Designing an antibody against a helical face of BH3262

How can an antibody hold a surface where acidic side chains lie beside exposed hydrocarbon? Carboxylates give up their water reluctantly and need polar partners in return, whereas nonpolar patches need close covering. A largely helical site on the BH3262 protein of Halalkalibacterium halodurans posed both problems.

Target sequence: MLNNTHKLGLLKDLLQGQDADQYMTLDQARQIDELTLAMMNDPNLSADVQATLESIQSKLEHNTSPFLASDVEQWLSELDHQ

Starting antibody variable domains: VH: EVQLVESGGGLVKPGGSLKLSCTASGFTFSNNRMSWVRQTPEKRLEWVAFISAGGSEKYYPDTVKGRFTISRDNAENTLYLQMSSLKSEDTAIYYCARSQNLSFDYWGLGTTLTVSS VL: DIQMTQSPSSLSASLGGRVTITCKASQDIDGFLAWYQHKPGKGPRLLIHYADTLQPGIPSRFSGSGSGRDYSFSISNLEPEDVATYYCLQKAKGKSFGAGTKLELK

Predicted starting complex, target first:
């Protein structure tokens, strides 16, 4: 199982792909959902990262159309400060 | 072993209020998104509320927005649905559901709300 | 809003037989679809998610397929415990269930 540093890198890559695309595939949505859930299982996860993961999950849960570029930019900024 | 147990249903007059509860066990409740879904007397299923794992994000369809409030107590492994300004069309069996894999993977047995004059 | 048209509303089939239920979305949902079984007095049970992926513990006689707007769900080798109402759910935009299909055995 990948550690959280590797999972974070994968999440950033998936989000960066969403910033460039106007369409979210089923595989991308599944990967984001599964990856964020796995990261949230880490008991040492910082509160800031947890809040970002919850925001991503909530947007995905509500609408699996392409993420807004502003949301992606905000999330990437928040994840980079870790 | 995932278990979700709803309670708090009953008979309420139009305009009334009622709070539903759902107790969770068999998984880490605080890490999981949760929803309420209802089944109408016509056997239709309708999603009615969503809450994020930490409780900071909440969503509702227009049919209940402003009247229903979802909340959670992660220390008590309990999900809530506060319902107010109840209408006859809110009559339903209310299910607590865990949101995973872009679906609802576990559901409770339901608790029944009847709104009747 | 994405509307799901589920067909048929009810059906009757023989033990050991095969049935197929369909859901059609009002717009493309790109595989963001799940199938549920619901029996009276119990909560719905997730059978298939991502249109064709069997939930762990669900028998392989249940299957799903489809793309775009058109999705199908099948049960082969019908057993008495399959008597239930079946629903599709789309999660591409919001959350919409089909109206359900009541399955009975002859």
């Amino acid at each position: 199982m990948l550690n959280n540093t590797h999972k974070l890198g994968l999440l950033k890559d998936l989000l960066q792909g969403q910033d460039a695309d106007q369409y979210m595939t089923l595989d991308q949505a599944r990967q984001i959902d599964e990856l964020t859930l796995a990261m949230m299982n880490d008991p040492n996860l910082s509160a800031d990262v947890q809040a970002t993961l919850e925001s991503i999950q909530s947007k995905l849960e509500h609408n699996t159309s392409p993420f807004l570029a502003s949301d992606v930019e905000q999330w990437l900024s928040e994840l980079d400060h870790q | 072993e995932v278990q979700l147990v709803e309670s708090g249903g009953g008979l309420v007059k139009p305009g009334g209020s009622l709070k539903l509860s759902c107790t969770a066990s068999g998984f880490t409740f605080s890490n999981n998104r949760m929803s309420w879904v209802r089944q109408t007397p016509e056997k239709r299923l309708e999603w009615v509320a969503f809450i994020s794992a930490g409780g900071s994000e909440k969503y509702y369809p227009d049919t209940v927005k402003g009247r229903f409030t979802i909340s959670r107590d992660n220390a008590e492994n309990t999900l809530y649905l506060q319902m107010s300004s109840l209408k006859s069309e809110d009559t339903a069996i209310y299910y607590c559901a865990r949101s995973q894999n872009l679906s609802f993977d576990y559901w409770g047995l339901g608790t029944t709300l009847t709104v009747s004059s | 809003d994405i509307q799901m048209t589920q067909s048929p509303s009810s059906l009757s089939a023989s033990l050991g037989g095969r049935v197929t239920i369909t859901c059609k979305a009002s717009q493309d949902i790109d595989g963001f679809l799940a199938w549920y079984q619901h029996k009276p007095g119990k909560g719905p049970r997730l059978l298939i998610h991502y249109a064709d992926t069997l939930q762990p513990g669900i028998p392989s006689r249940f299957s799903g397929s489809g793309s775009g707007r058109d999705y199908s769900f099948s049960i082969s080798n019908l057993e008495p415990e399959d008597v239930a109402t079946y629903y599709c759910l789309q999660k591409a935009k919001g959350k919409s269930f089909g109206a359900g299909t009541k399955l009975e055995l002859k």

All structures and binding outcomes here came from a predictive model, not from experiment. Antibody residues carry H: for the heavy chain or L: for the light chain and are numbered sequentially along each; residues without a prefix belong to the target. Each design was made from, and compared with, the best one so far, called the baseline.

The first design changed H:serine 99 to asparagine in the third heavy-chain loop, where the serine had only grazed Glu61. The substitution was computed to be favorable and entered the baseline. H:Asn99 hydrogen-bonded to Glu61 and packed against it, while H:Leu102 shifted from Ala29 toward Glu61 and L:Lys91 lost its salt bridge there. The longer amide probably reached a carboxylate that serine could not serve well.

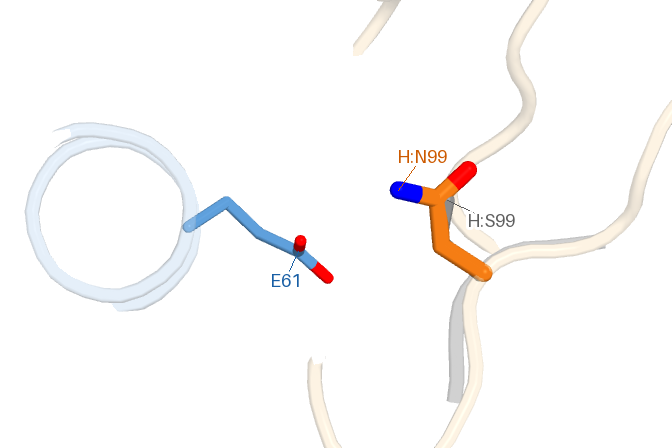
H:serine 99 to asparagine beside Glu61, with the old side chain gray, the new one orange and target residues blue. In every panel, a dashed line is a polar contact in that particular model; the text counts only contacts that most of the models share.

In the second light-chain loop, L:alanine 51 to glycine altered a residue with no persistent target contact. This was predicted to be tolerated, with no clear gain, and the baseline stood. Glycine made no steady contact either, although H:Leu102 picked up packing on Asp33. The missing methyl group apparently mattered little.

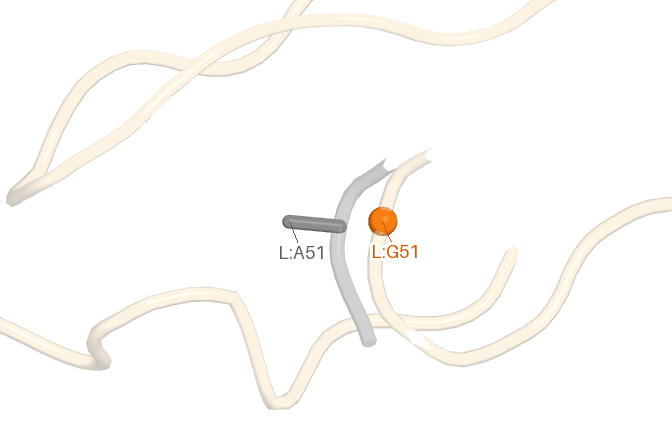
L:alanine 51 to glycine, with no target residue near enough to draw.

The next design paired H:asparagine 31 to serine with H:alanine 53 to proline. The asparagine had hydrogen-bonded to Asn41, and the alanine had brushed Met40 and Glu54. The pair was more likely to bind, by the model, and both were carried forward. H:Ser31 bonded to Asn41 and the Met40 backbone, H:Pro53 packed on Met40 and Glu54, and H:Glu57 settled against Ser55. Proline may have filled space and steadied its loop, but neither substitution was tested alone.

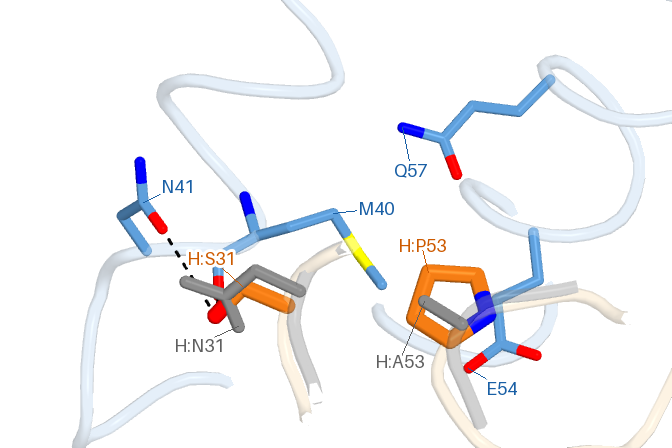
H:asparagine 31 to serine and H:alanine 53 to proline, with Met40, Asn41, Glu54 and Gln57.

H:phenylalanine 50 to isoleucine replaced a ring in the second heavy-chain loop that lay against Ser58, Glu61 and His62. The model made this design far less likely to bind. Isoleucine reached only Glu61, and H:Trp47 also lost its packing on His62. Hydrophobicity alone seemed insufficient: a short, branched side chain could not span the same stretch of helix.

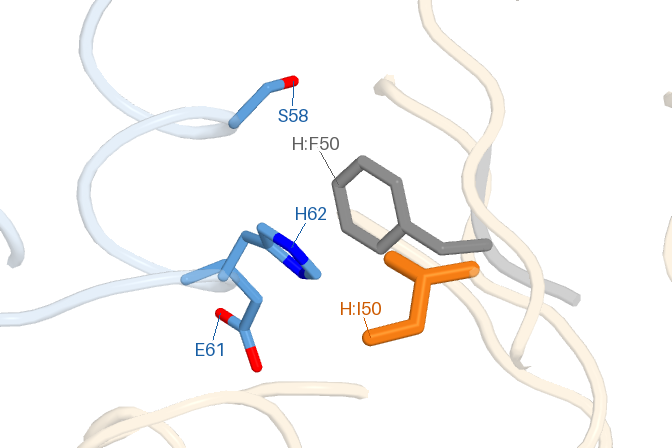
H:phenylalanine 50 to isoleucine, with Ser58, Glu61 and His62.

Another design combined H:phenylalanine 50 to serine, H:glycine 54 to histidine and L:lysine 95 to arginine. Besides the ring's packing, this involved the glycine's backbone hydrogen bond to Glu54 and the lysine's salt bridge and backbone-directed hydrogen bond to Glu61. The combination was predicted to be severely damaging. The model could not place the antibody reliably, so no new contacts could be read. Removing the ring was a plausible cause, though the others may have contributed.

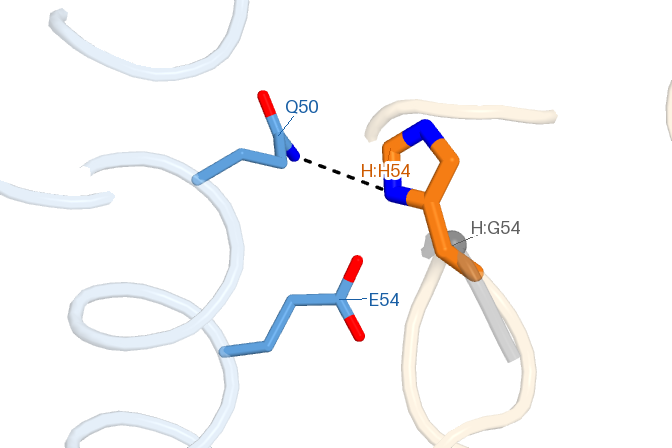
H:glycine 54 to histidine, with Gln50 and Glu54.

H:serine 31 to asparagine was then tried with H:serine 52 to asparagine. The former serine had bonded to Met40 and Asn41, and the latter had bonded to and packed on Glu54. Together they were computed to be strongly unfavorable. Both asparagines kept the hydrogen bonds, but the packing at position 52 disappeared, H:Ser56 let go of Glu54, and H:Glu57 traded its packing for a hydrogen bond to Ser58. New polar contacts from L:Thr53 to Arg30 and L:Lys91 to Glu61 did not compensate. Extra bulk may have disturbed the loop around Glu54.

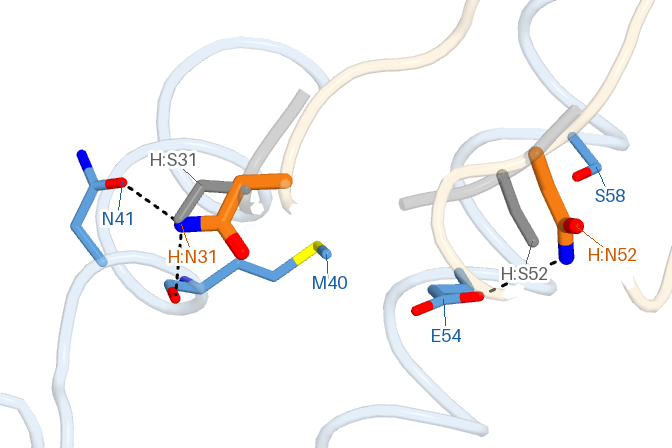
H:serine 31 to asparagine and H:serine 52 to asparagine, with Met40, Asn41, Glu54 and Ser58.

H:arginine 33 to phenylalanine, H:serine 52 to arginine and H:tyrosine 59 to tryptophan came together. The arginine had formed salt bridges with Asp33 and Glu61 and packed on Gln57, the serine had held Glu54, and the tyrosine had covered Ser58 and His62. This design was much less likely to bind, by the model, and yielded no dependable arrangement of the complex. Leaving the acids without their shared cation could explain this, as could crowding from the enlarged residues.

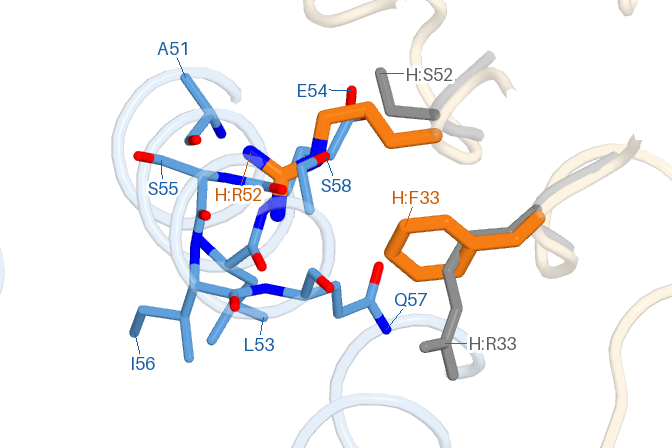
H:arginine 33 to phenylalanine and H:serine 52 to arginine, laid onto the earlier design's pose near Glu54, Gln57 and Ser58.

At the turn of the second heavy-chain loop, H:glycine 55 to tyrosine accompanied H:serine 56 to lysine. The glycine had skimmed Glu54, while the serine hydrogen-bonded to it. The result was computed to be unfavorable. Tyrosine likewise only skimmed Glu54, lysine lost the bond and grazed Ala51, and H:Glu57 left Ser55. Glycine permits backbone angles that other residues resist, so the turn may have been strained.

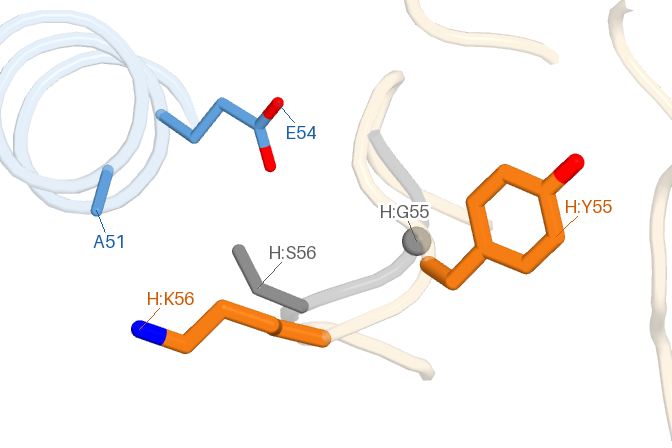
H:glycine 55 to tyrosine and H:serine 56 to lysine, with Ala51 and Glu54.

The following design joined H:glutamine 100 to leucine with L:phenylalanine 32 to histidine. The glutamine had lain at the edge of Leu37, and the phenylalanine had covered Leu26, Ala29 and Thr64. A large loss was predicted, making the pair damaging. Leucine came no closer to Leu37, histidine lost Ala29, and H:Ser31 lost its bond to Asn41. A smaller, more polar ring may have suited that mostly nonpolar patch poorly, although its effect was not isolated.

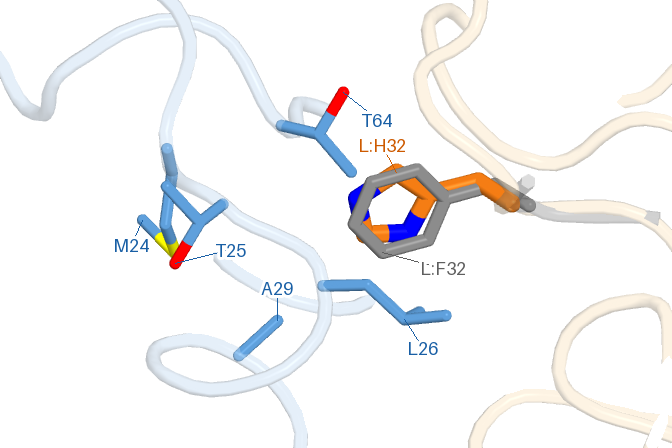
L:phenylalanine 32 to histidine, with Leu26, Ala29 and Thr64.

H:asparagine 32 to leucine, H:arginine 33 to lysine and L:glycine 94 to serine were introduced next. The asparagine had brushed Leu37, the arginine had bridged Asp33 and Glu61, and the glycine had bonded backbone to backbone with His62. The set was computed to be highly unfavorable. Yet leucine packed on Leu37, lysine kept the salt bridges and added a bond to Gln57, and serine kept the backbone bond. Elsewhere, contacts came and went, with H:Phe50 leaving His62 and H:Leu102 moving from Glu61 to Ala29. These shifts did not clearly explain so large a drop.

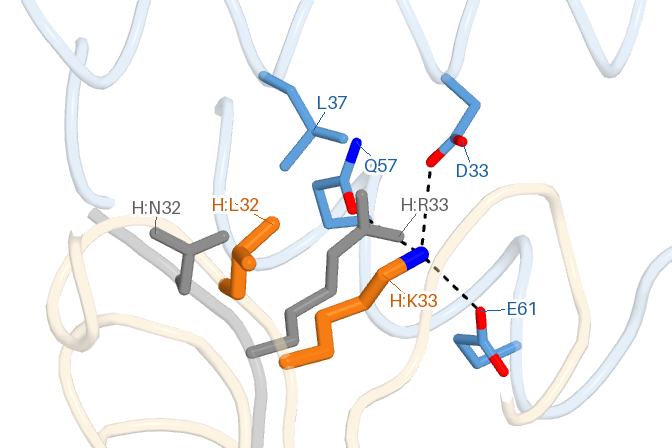
H:asparagine 32 to leucine and H:arginine 33 to lysine, with Asp33, Leu37, Gln57 and Glu61.

H:serine 56 to lysine was also examined alone, again replacing a hydroxyl bonded to Glu54. It was predicted to be tolerated, leaving the baseline unchanged. Lysine made only glancing contact with Ala51 and Glu54, and no salt bridge. The serine's bond therefore seemed dispensable, and the earlier paired loss pointed to H:Tyr55, alone or in combination.

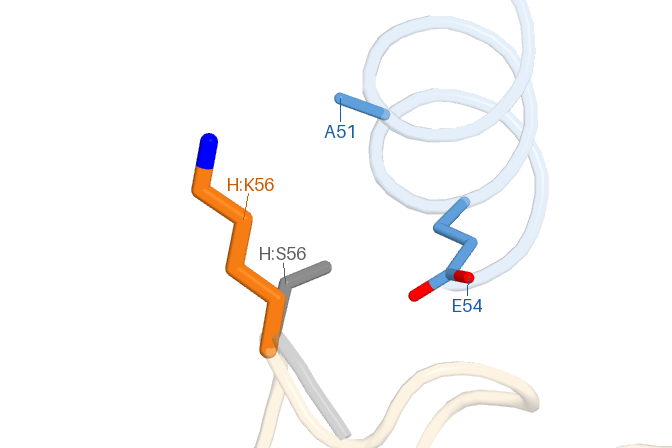
H:serine 56 to lysine, with Ala51 and Glu54.

In the third loops of both chains, H:glutamine 100 to arginine, H:asparagine 101 to histidine and L:lysine 91 to alanine replaced residues that only lightly touched Leu37, Asp33 and Thr64, respectively. The trio was predicted to be advantageous and became the baseline. H:Arg100 packed on Leu37, while H:His101 stayed marginal at Asp33 and L:Ala91 at Glu61 and Thr64. Arginine's long hydrocarbon stem may have covered the leucine, and removing an underused lysine may have helped, but the contributions could not be separated.

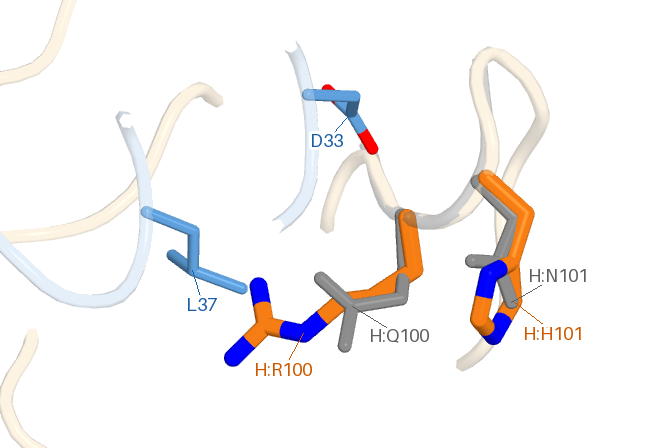
H:glutamine 100 to arginine and H:asparagine 101 to histidine, with Asp33 and Leu37.

L:lysine 95 to tyrosine replaced a residue that packed on Glu61, paired with its charge and hydrogen-bonded to its backbone. By the model, binding became far less likely. Tyrosine offered a hydrogen bond to Glu61 and packed on His62, but the salt bridge and backbone bond were gone. A neutral hydroxyl was apparently a poor replacement for a cation here.

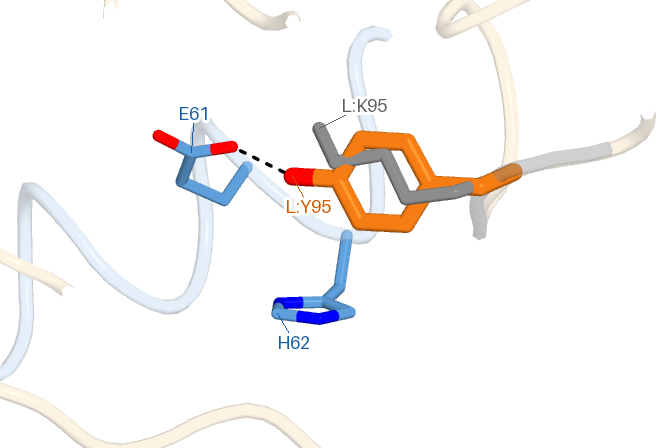
L:lysine 95 to tyrosine, with Glu61 and His62.

H:arginine 33 to serine was combined with L:glycine 31 to aspartate and L:phenylalanine 32 to tyrosine. The arginine had engaged Asp33, Gln57 and Glu61, the glycine had grazed Leu26, and the phenylalanine had covered Leu26, Ala29 and Thr64. This was computed to be very unfavorable. Aspartate packed on Leu26 and tyrosine preserved the ring's contacts, but serine had no lasting contact, and H:Asn99 stopped packing on Glu61. The lost salt bridges were the likeliest cause, though not an isolated one.

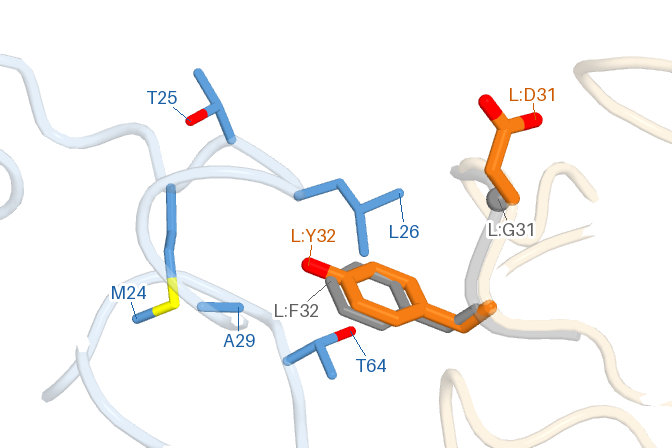
L:glycine 31 to aspartate and L:phenylalanine 32 to tyrosine, with Leu26, Ala29 and Thr64.

H:proline 53 to leucine and H:asparagine 99 to glutamine enlarged residues that sat against Met40 and Glu54, and against Glu61, respectively. The pair was predicted to be heavily damaging. Glutamine retained the hydrogen bond and packing on Glu61. Leucine kept Met40 but exchanged packing on Glu54 for a backbone bond, and H:Ser31 lost the Met40 backbone. Loop shape or a tight fit may have suffered, but the modest contact changes left the reason uncertain.

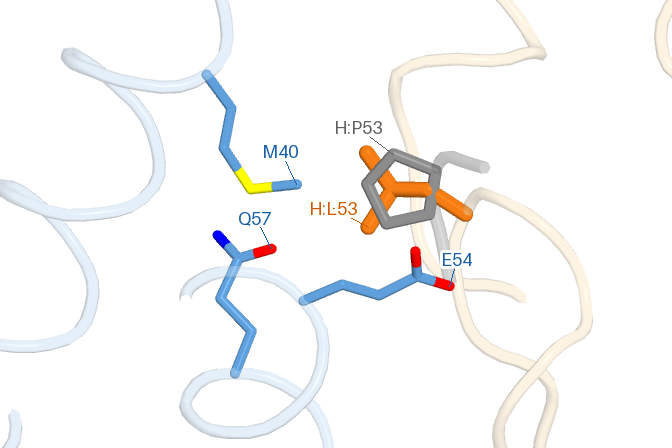
H:proline 53 to leucine, with Met40, Glu54 and Gln57.

H:phenylalanine 50 to asparagine, with H:serine 56 to asparagine, replaced the ring on Ser58 and Glu61 and the hydroxyl bonded to Glu54. The design was much less likely to bind, by the model. The asparagines scarcely reached Glu61 and Glu54. Since position 56 had accepted lysine, losing the ring was the more probable cause.

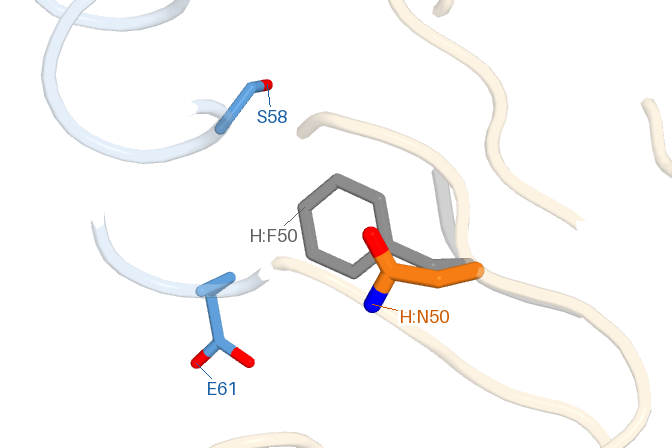
H:phenylalanine 50 to asparagine, with Ser58 and Glu61.

H:phenylalanine 50 to tryptophan enlarged that same ring over Ser58 and Glu61. It was predicted to be tolerated, about level with the baseline, and was not adopted. Tryptophan packed on Gln57, Ser58, Glu61 and His62 and hydrogen-bonded to Glu61. Neighboring contacts with Glu54 and Asp33 grew, while H:Tyr59 lost Ser58. A broad aromatic face seemed to be what mattered, with extra contacts bringing no net benefit.

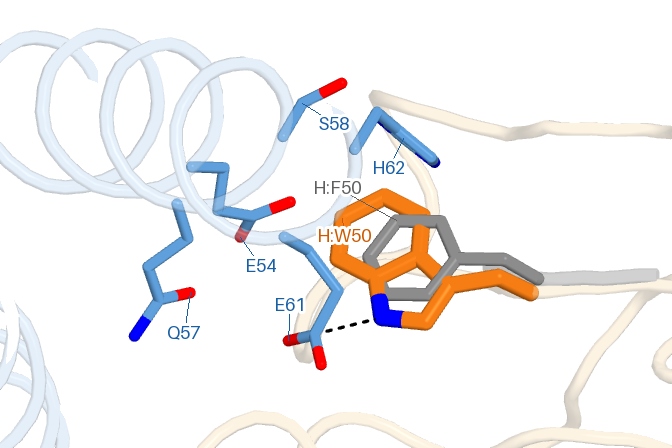
H:phenylalanine 50 to tryptophan, with Glu54, Gln57, Ser58, Glu61 and His62.

The best design overall carried H:Ser31, H:Pro53, H:Asn99, H:Arg100, H:His101 and L:Ala91. It was predicted to be far more likely to bind than the starting antibody, with a confidently modelled interface.

Final sequences: VH: EVQLVESGGGLVKPGGSLKLSCTASGFTFSSNRMSWVRQTPEKRLEWVAFISPGGSEKYYPDTVKGRFTISRDNAENTLYLQMSSLKSEDTAIYYCARNRHLSFDYWGLGTTLTVSS VL: DIQMTQSPSSLSASLGGRVTITCKASQDIDGFLAWYQHKPGKGPRLLIHYADTLQPGIPSRFSGSGSGRDYSFSISNLEPEDVATYYCLQAAKGKSFGAGTKLELK

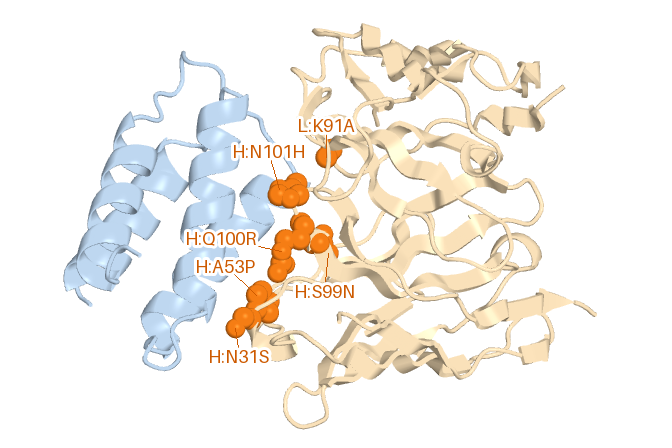
The final complex, with the target pale blue, the antibody pale orange and side chains differing from the start as orange spheres.

The predictions favored a binder organized around Glu61, with a cation at L:95, an asparagine at H:99, and an arginine at H:33 that also reached Asp33. They favored an aromatic ring at H:50 across Ser58 and Glu61. Around Glu54 and Met40, the preferred arrangement was compact, with H:Ser31, H:Ser52, H:Pro53 and glycines at H:54 and H:55. H:Arg100 covered Leu37, and L:Phe32 covered Leu26 and Ala29. These compact and covering residues were judged only in combinations, so their individual importance remained less certain.

The predictions argued against removing the cations facing Glu61, replacing the H:50 ring with a smaller side chain, or adding bulk at H:52 through H:55. L:51 and H:56 accepted change without gain. Overall, the model favored well-placed partners for the acids and closely fitted packing over simply adding contacts.